Biochemist: An arginine stands out on a helix of our target, a VapC45 PIN-like domain-containing protein from Rhodospirillales, and faces an aspartate on our nanobody. Both chains are numbered sequentially.

Target: MKFVFDEHLPPRLAKAIGVLAENEPYEIDHLRSLYPAGTKDLQWIPELGRQEGCVFISEDRRIRTRPAEKEALRASGLVGFFLAKGWNQEGLWERAALLIRWWPRIVATASSARPGDQFEVPHRSTPSDLKAPRR

Starting nanobody: EVQLVESGGGLVQAGGSLRLSCAASGFTFSTYDMYWYRQAPGKEREWVAAIFSNGSTYYADSVKGRFTISRDNSKNTVYLQMNSLKPEDTAVYYCNVLIREGTRRVESYWGQGTQVTVSS

This is the structural model for those sequences.
């Protein structure tokens, strides 16, 4: 299983989580490391969906609302975690702290997710069970 | 070696039609999604259309209803049928593919482009 952070999240945040998880049976990466600069959502979503065991983490909820990207996401079978409104207002350290607190729930949820499951991670410091926004 | 070669560009009057072709080689064409982009002078390259390996098609709003993307997997070729052309469609048109090169990194490949000029 590989967790891929989208372009709206700092690459150093992905790296920090990767170090914390270095002995875990999954990998962590970032779109900037995987795809050329300027790669569109319509391009990376289907390409990443063909890679086994990939899950993405995103602050860009508009991926679920634009028609072509929404259909590409559905067809890709990618499992995704969308950080709720408010996450992008936090500085690096606060986002890192929140992500570390939520990380075990994200991993557990991803491990039992079915293809195409999309989850929203609430903007709060106390983690809870995640529900797919839709199937 | 991945190669994309566009052809079929030219000068056409507004309201006219052109059909662009992109001949692809160096990868398993039938399993990859293919894209058309265009770049007008002094502007950034913009996405025009996509056709996925499963045959699904997508278009930028500016070309919906006028342009049709298609593919022929037996000829390793993607097409762009452009109808009801407007002066604003004047650009160099590029074929594009993303290929994972046996590493974790994906590379973007582009053709050299074909010029489309629409006169008013």
């Amino acid at each position: 299983m590989k967790f891929v952070f989208d372009e709206h999240l700092p690459p150093r945040l992905a790296k920090a989580i990767g170090v914390l998880a270095e002995n875990e049976p999954y990998e962590i990466d970032h779109l900037r490391s995987l795809y050329p600069a300027g790669t569109k959502d319509l391009q990376w979503i289907p390409e990443l969906g063909r890679q086994e065991g990939c899950v993405f983490i995103s602050e860009d909820r508009r991926i679920r609302t634009r028609p072509a990207e929404k259909e590409a996401l559905r067809a890709s079978g990618l499992v995704g975690f969308f950080l709720a409104k408010g996450w992008n207002q936090e500085g690096l350290w606060e986002r890192a702290a929140l992500l570390i607190r939520w990380w075990p729930r994200i991993v557990a949820t991803a491990s039992s997710a079915r293809p195409g499951d999309q989850f929203e991670v609430p903007h709060r410091s106390t983690p809870s069970d995640l529900k797919a926004p839709r199937r | 070696e991945v190669q994309l070669v566009e052809s079929g560009g030219g000068l056409v009057q507004a309201g006219g039609s052109l059909r662009l072709s992109c001949a692809a080689s160096g990868f398993t064409f039938s399993t990859y999604d293919m894209y058309w982009y265009r770049q007008a002078p002094g502007k950034e390259r913009e996405w025009v259309a996509a056709i996925f390996s499963n045959g699904s098609t997508y278009y930028a709003d500016s070309v919906k209803g006028r342009f049709t993307i298609s593919r022929d997997n037996s000829k390793n070729t993607v097409y762009l049928q452009m109808n009801s052309l407007k002066p604003e469609d004047t650009a160099v048109y590029y074929c594009n593919v993303l290929i994972r090169e046996g590493t974790r990194r994906v590379e973007s490949y582009w053709g050299q482009g074909t010029q489309v000029t629409v006169s008013s």

Structural biologist: That is target Arg50. All structures and binding effects here are computed predictions, not laboratory measurements.

Biochemist: What does the first trial, binder Tyr35Trp/Tyr58Lys/Arg104Tyr/Val106Phe, do?

Structural biologist: Tyr35 contacts target Leu42 and Gln43, Tyr58 meets Ala68 and Glu71, Arg104 lies near Lys2, and Val106 touches Leu34, Tyr35 and Glu47. Replacing them is a large predicted loss. No reliable pose emerges, and no single mutation can be blamed.

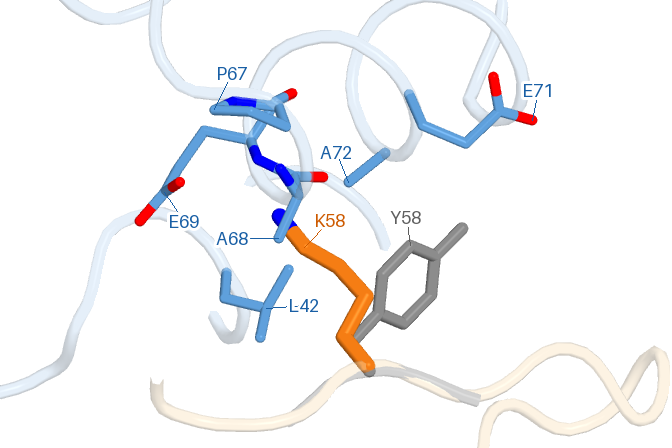
Tyr58Lys overlaid on the earlier pose near target Ala68 and Glu71, with the old side chain gray, the new orange and target residues blue. The close-ups each come from a single predicted structure, whose polar contacts are dashed; the description keeps to bonds found in a majority of the models.

Biochemist: And Tyr58Trp alone, in CDR2?

Structural biologist: Tyrosine rests against target Ala68 and Glu71. Tryptophan is predicted to be beneficial, giving the best design so far. It keeps both contacts and adds Pro67, which may explain the gain.

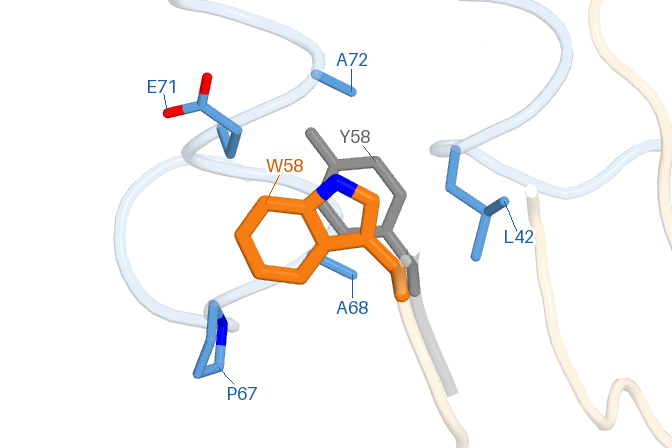
Tyr58Trp beside target Pro67, Ala68 and Glu71.

Biochemist: Building on that, Asp33Asn/Trp58Ile/Ile99Leu/Arg104Tyr?

Structural biologist: Asp33 pairs with target Arg50, and Arg104 now with Asp29. Trp58 covers its helical patch, while Ile99 has no stable partner. This is a much poorer predicted binder, with uncertain placement. Removing two salt bridges is a plausible cause.

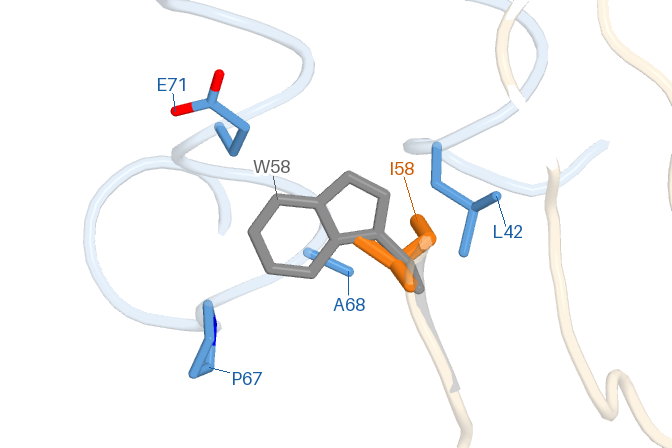
Trp58Ile overlaid on the earlier pose near target Pro67, Ala68 and Glu71.

Biochemist: What about Gly102Ala, in CDR3?

Structural biologist: The glycine makes no lasting target contact. The mutation is predicted to be neutral and is not kept. Alanine finds no partner either.

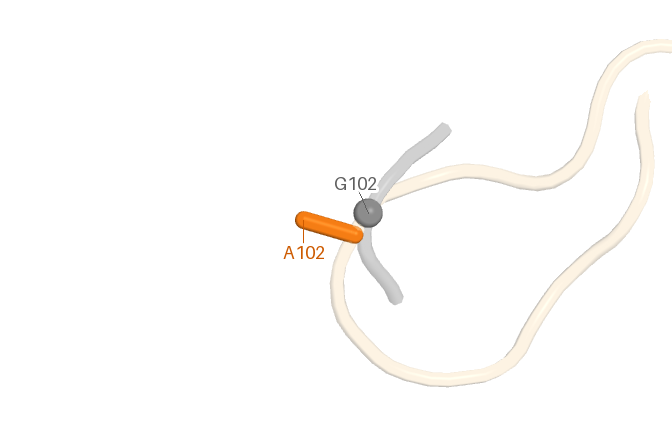
Gly102Ala, with no target residue close enough to draw.

Biochemist: How does Asp33His, in CDR1, fare?

Structural biologist: Asp33 forms the salt bridge to target Arg50. Histidine is predicted to be strongly deleterious, leaving no dependable pose. Presumably it cannot supply the negative charge that complements arginine.

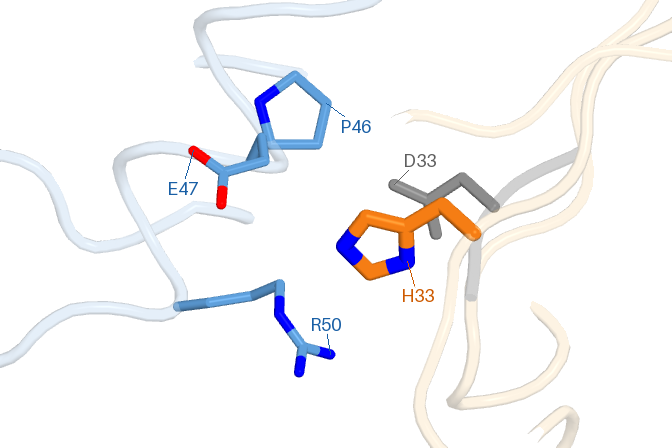
Asp33His near target Pro46, Glu47 and Arg50.

Biochemist: Take Leu98Ile/Arg100Phe/Arg105Asn/Val106Thr, all in CDR3.

Structural biologist: Leu98 touches target Gln43, and Arg100 bonds to Glu47 and Gln51. Arg105 hydrogen-bonds to the backbone of Ser33, and Val106 to that of Leu34. The predicted loss is large and the pose unresolved. Losing the charge opposite Glu47 may contribute.

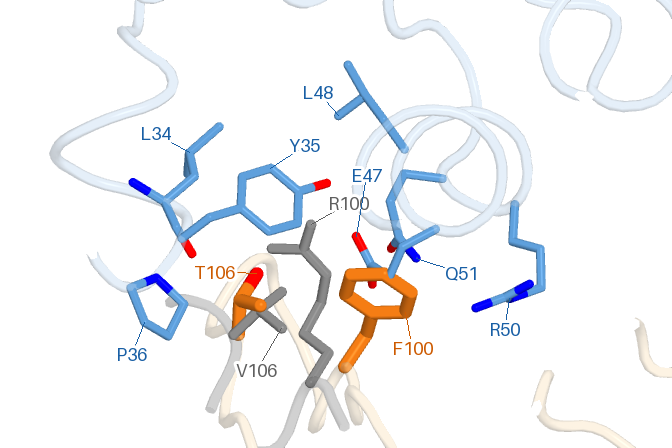
Val106Thr and Arg100Phe overlaid on the earlier pose near target Leu34, Tyr35, Glu47 and Gln51.

Biochemist: And Trp58Leu/Asn96Thr/Leu98Asn/Arg100Glu?

Structural biologist: Trp58 covers target Pro67, Ala68 and Glu71, Asn96 and Leu98 meet Gln43, and Arg100 pairs with Glu47. The set is predicted to be highly deleterious, with no trustworthy complex. Glutamate could repel Glu47, though that effect is not isolated.

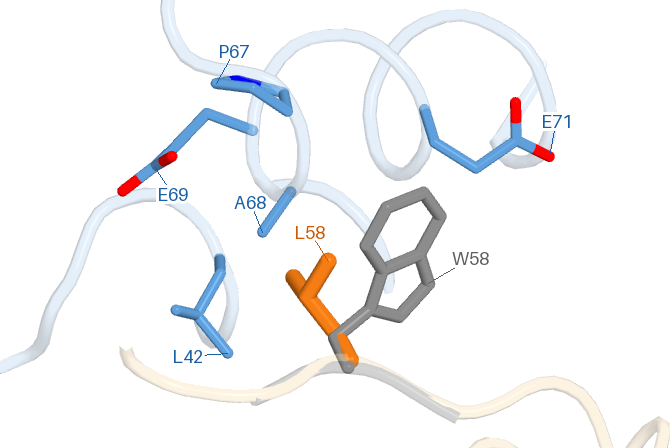
Trp58Leu overlaid on the earlier pose near target Pro67, Ala68 and Glu71.

Biochemist: What happens with Asp33Ile?

Structural biologist: Again the aspartate's partner is target Arg50. Isoleucine makes a far poorer predicted binder that finds no clear position. A hydrocarbon side chain probably leaves the arginine's charge uncompensated.

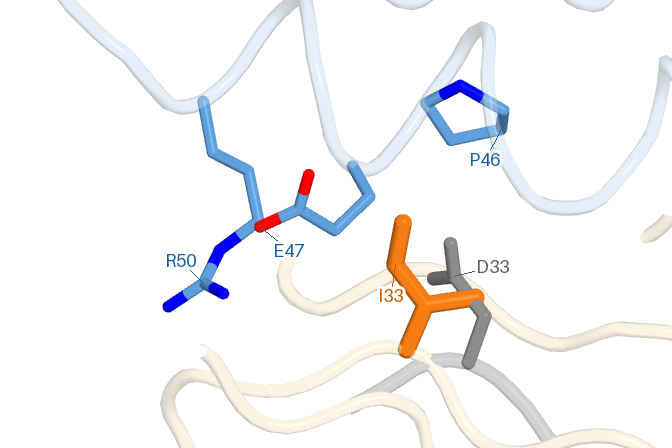
Asp33Ile near target Pro46, Glu47 and Arg50.

Biochemist: Consider Asp33Asn/Leu98Pro/Arg100Lys/Val106Thr.

Structural biologist: The original residues contact target Arg50, Gln43, Glu47 and Leu34, respectively. A large predicted loss follows, without a credible pose. Lysine preserves its position's charge, but asparagine does not, and proline may distort CDR3.

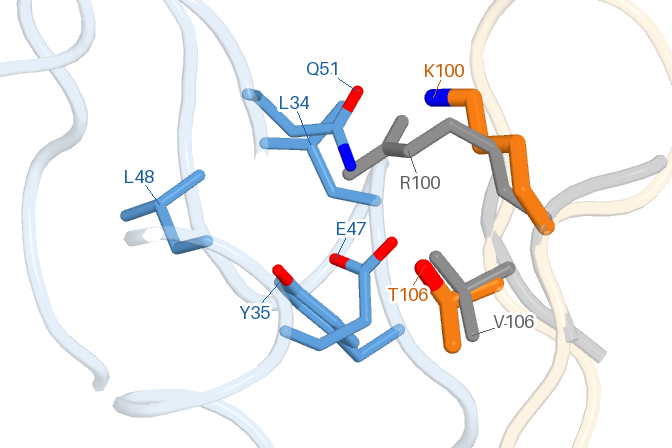
Arg100Lys and Val106Thr overlaid on the earlier pose near target Leu34, Glu47 and Gln51.

Biochemist: What of Asp33Asn/Ala50Glu/Leu98Met/Val106Leu?

Structural biologist: Asp33 pairs with target Arg50, binder Ala50 grazes Leu42, Leu98 meets Gln43, and Val106 lies along Leu34 and Tyr35. This is predicted to be strongly deleterious, and the placement is doubtful. Neutralizing Asp33 or putting charge beside Leu42 could each be costly.

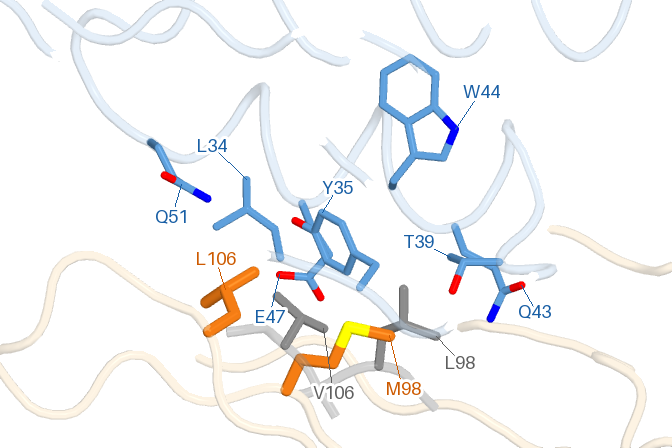
Val106Leu and Leu98Met near target Leu34, Tyr35 and Gln43.

Biochemist: How about Phe52Tyr/Ser56Val/Trp58Leu/Ile99Val?

Structural biologist: Phe52 sits against target Pro46 and Ala72, and Trp58 against Pro67, Ala68 and Glu71. Ser56 and Ile99 lack steady contacts. This is a much better predicted binder and becomes the best design so far.

Tyr52 keeps the ring's contacts and adds a hydrogen bond to the backbone of target Leu42. Val56 reaches Ala75, Leu58 retains only Glu71, and Val99 stays uninvolved. Binder Trp47 gains target Ala68, while Arg100 loses its hydrogen bond to Gln51. The new bond and nonpolar packing may explain the gain, but no mutation earns individual credit.

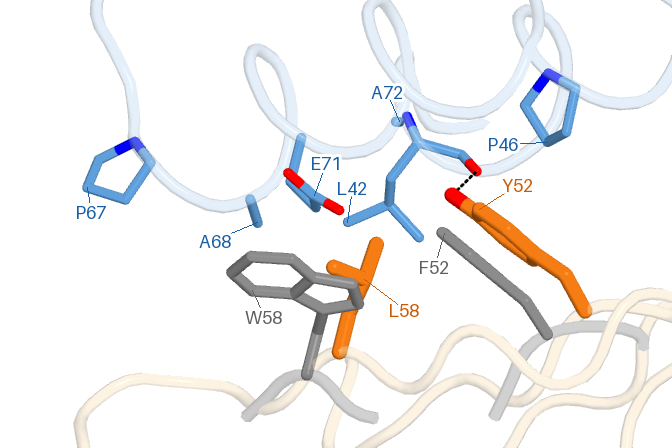
Phe52Tyr and Trp58Leu beside target Leu42, Pro46, Glu71 and Ala72.

Biochemist: From that design, Asn96Arg/Arg100Tyr/Arg104Phe/Glu107Tyr?

Structural biologist: Asn96 hydrogen-bonds to target Gln43, the arginines pair with Glu47 and Asp29, and Glu107 brushes Pro36. The result is a large predicted loss with no settled pose. Aromatic rings cannot replace those salt bridges, which may be part of the reason.

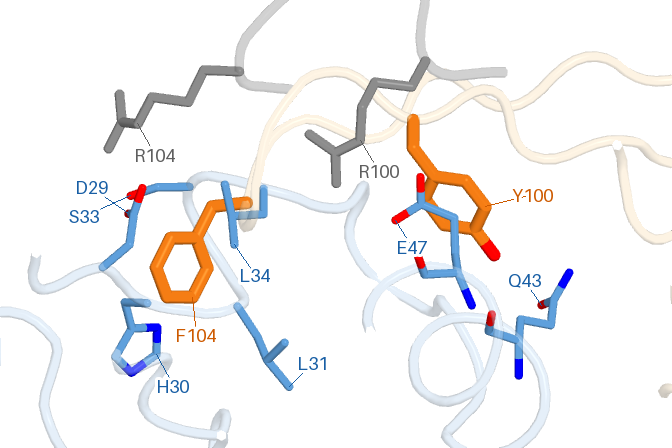
Arg100Tyr and Arg104Phe overlaid on the earlier pose near target Asp29 and Glu47.

Biochemist: And Tyr35Leu/Leu98Ser/Arg105Leu/Val106Leu?

Structural biologist: Binder Tyr35 and Leu98 both touch target Gln43. Arg105 now bonds to the backbone of target Arg32 and Tyr35, and Val106 to that of Leu34. The variant is a far poorer predicted binder, with no convincing arrangement. Weakened packing around Gln43 and lost Arg105 bonds are both candidates.

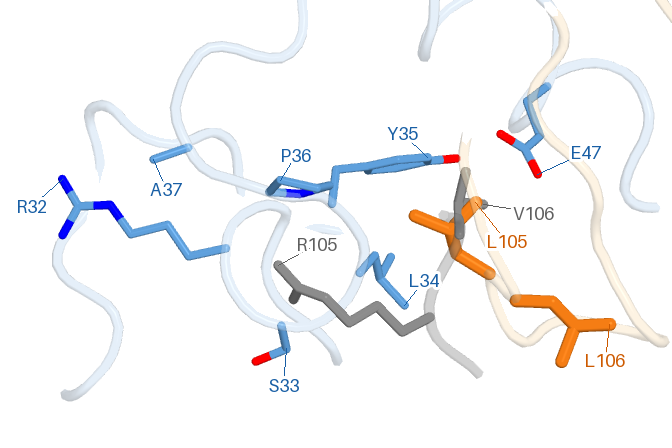
Arg105Leu and Val106Leu near target Arg32, Leu34 and Tyr35.

Biochemist: What does Leu58Asp do?

Structural biologist: Leucine leans on target Glu71. Aspartate is predicted to be severely deleterious, and the pose becomes unreliable. It likely trades nonpolar packing for repulsion between two carboxylates.

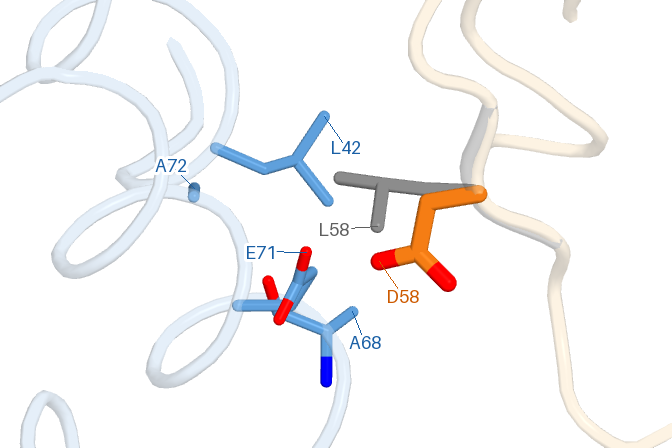
Leu58Asp overlaid on the earlier pose near target Ala68, Glu71 and Ala72.

Biochemist: And binder Tyr35Phe, in CDR1?

Structural biologist: The tyrosine lies against target Leu42 and Gln43. The mutation is predicted to be neutral, so tyrosine stays. Phenylalanine keeps both contacts, suggesting that the hydroxyl is dispensable here.

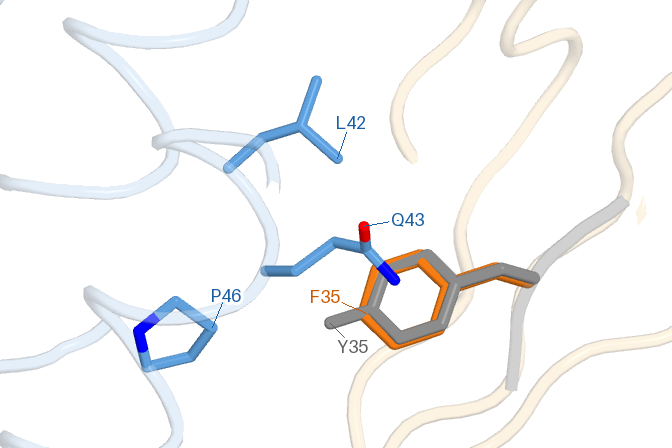
Tyr35Phe beside target Leu42, Gln43 and Pro46.

Biochemist: What about Tyr35Arg?

Structural biologist: It replaces that same ring against target Leu42 and Gln43. The predicted loss is large, with no well-defined complex. A flexible, charged side chain probably suits the leucine's greasy surface badly.

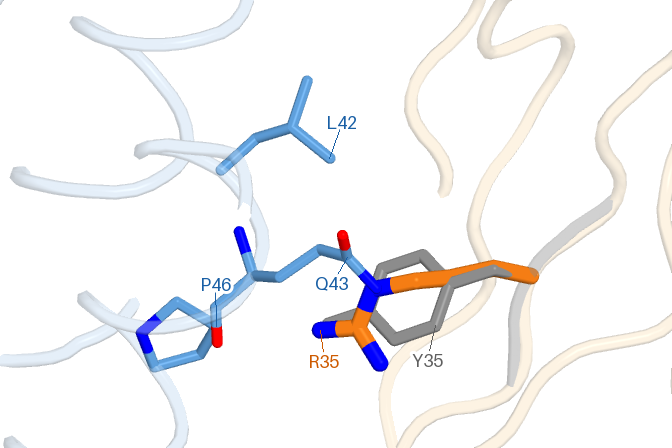
Tyr35Arg overlaid on the earlier pose near target Leu42, Gln43 and Pro46.

Biochemist: How does Leu58Phe compare?

Structural biologist: Leucine's contact is target Glu71. Phenylalanine is a poorer predicted binder. It also reaches Leu42, Ala68 and Ala72, and binder Tyr35 and Arg100 regain hydrogen bonds. However, binder Tyr35, Trp47 and Val56 lose packing against Leu42, Ala68 and Ala75, respectively. In this setting the ring may displace its neighbors, although the contacts alone do not settle it.

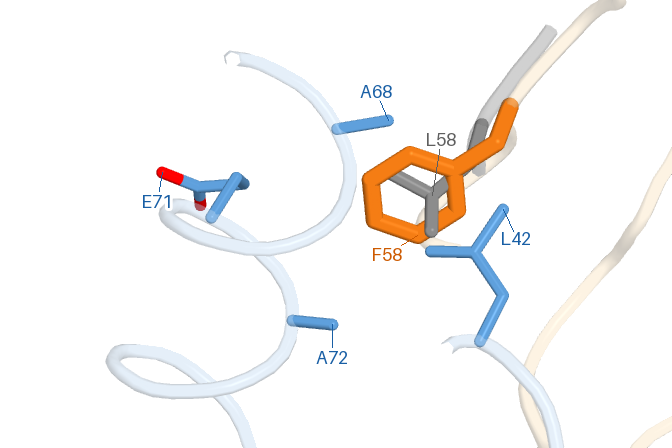
Leu58Phe beside target Leu42, Ala68, Glu71 and Ala72.

Biochemist: Which design is best overall?

Structural biologist: The one carrying Phe52Tyr/Ser56Val/Tyr58Leu/Ile99Val relative to the start. It is a much better predicted binder, with a confidently modelled interface.

Final nanobody: EVQLVESGGGLVQAGGSLRLSCAASGFTFSTYDMYWYRQAPGKEREWVAAIYSNGVTLYADSVKGRFTISRDNSKNTVYLQMNSLKPEDTAVYYCNVLVREGTRRVESYWGQGTQVTVSS

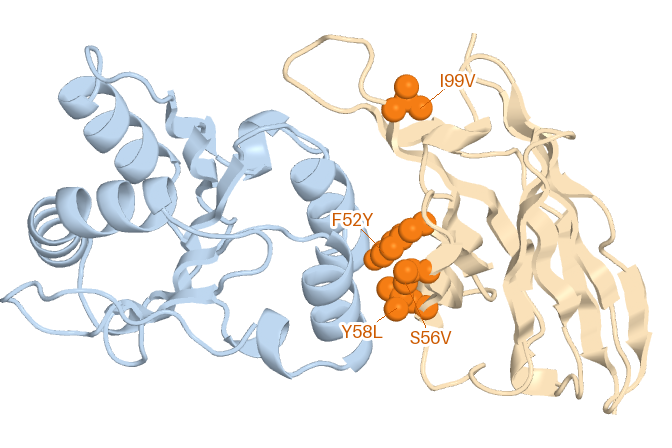
The final complex, target pale blue and binder pale orange, with side chains that differ from the start as orange spheres.

Biochemist: So what does this target want from a binder?

Structural biologist: The predictions favor aspartate at binder position 33, opposite target Arg50, and an aromatic ring at 35, against Leu42 and Gln43. Along the target's helices they favor Tyr52, Val56 and Leu58 as a set, combining a backbone hydrogen bond with nonpolar packing.

The best model also surrounds target Gln43 with binder Tyr37, Asn96 and Leu98, and sets Trp47 against Leu42. Binder Arg100 and Arg104 pair with target Glu47 and Asp29, while Arg105 and Val106 hold the backbone around Leu34. These roles are less certain, because none of those residues is mutated alone.

The predictions argue against removing the charge at binder position 33, placing arginine at 35, or putting aspartate at 58. Even a ring at 58 can be unfavorable, so judge a side chain together with its neighbors and not just by how much of the target it touches.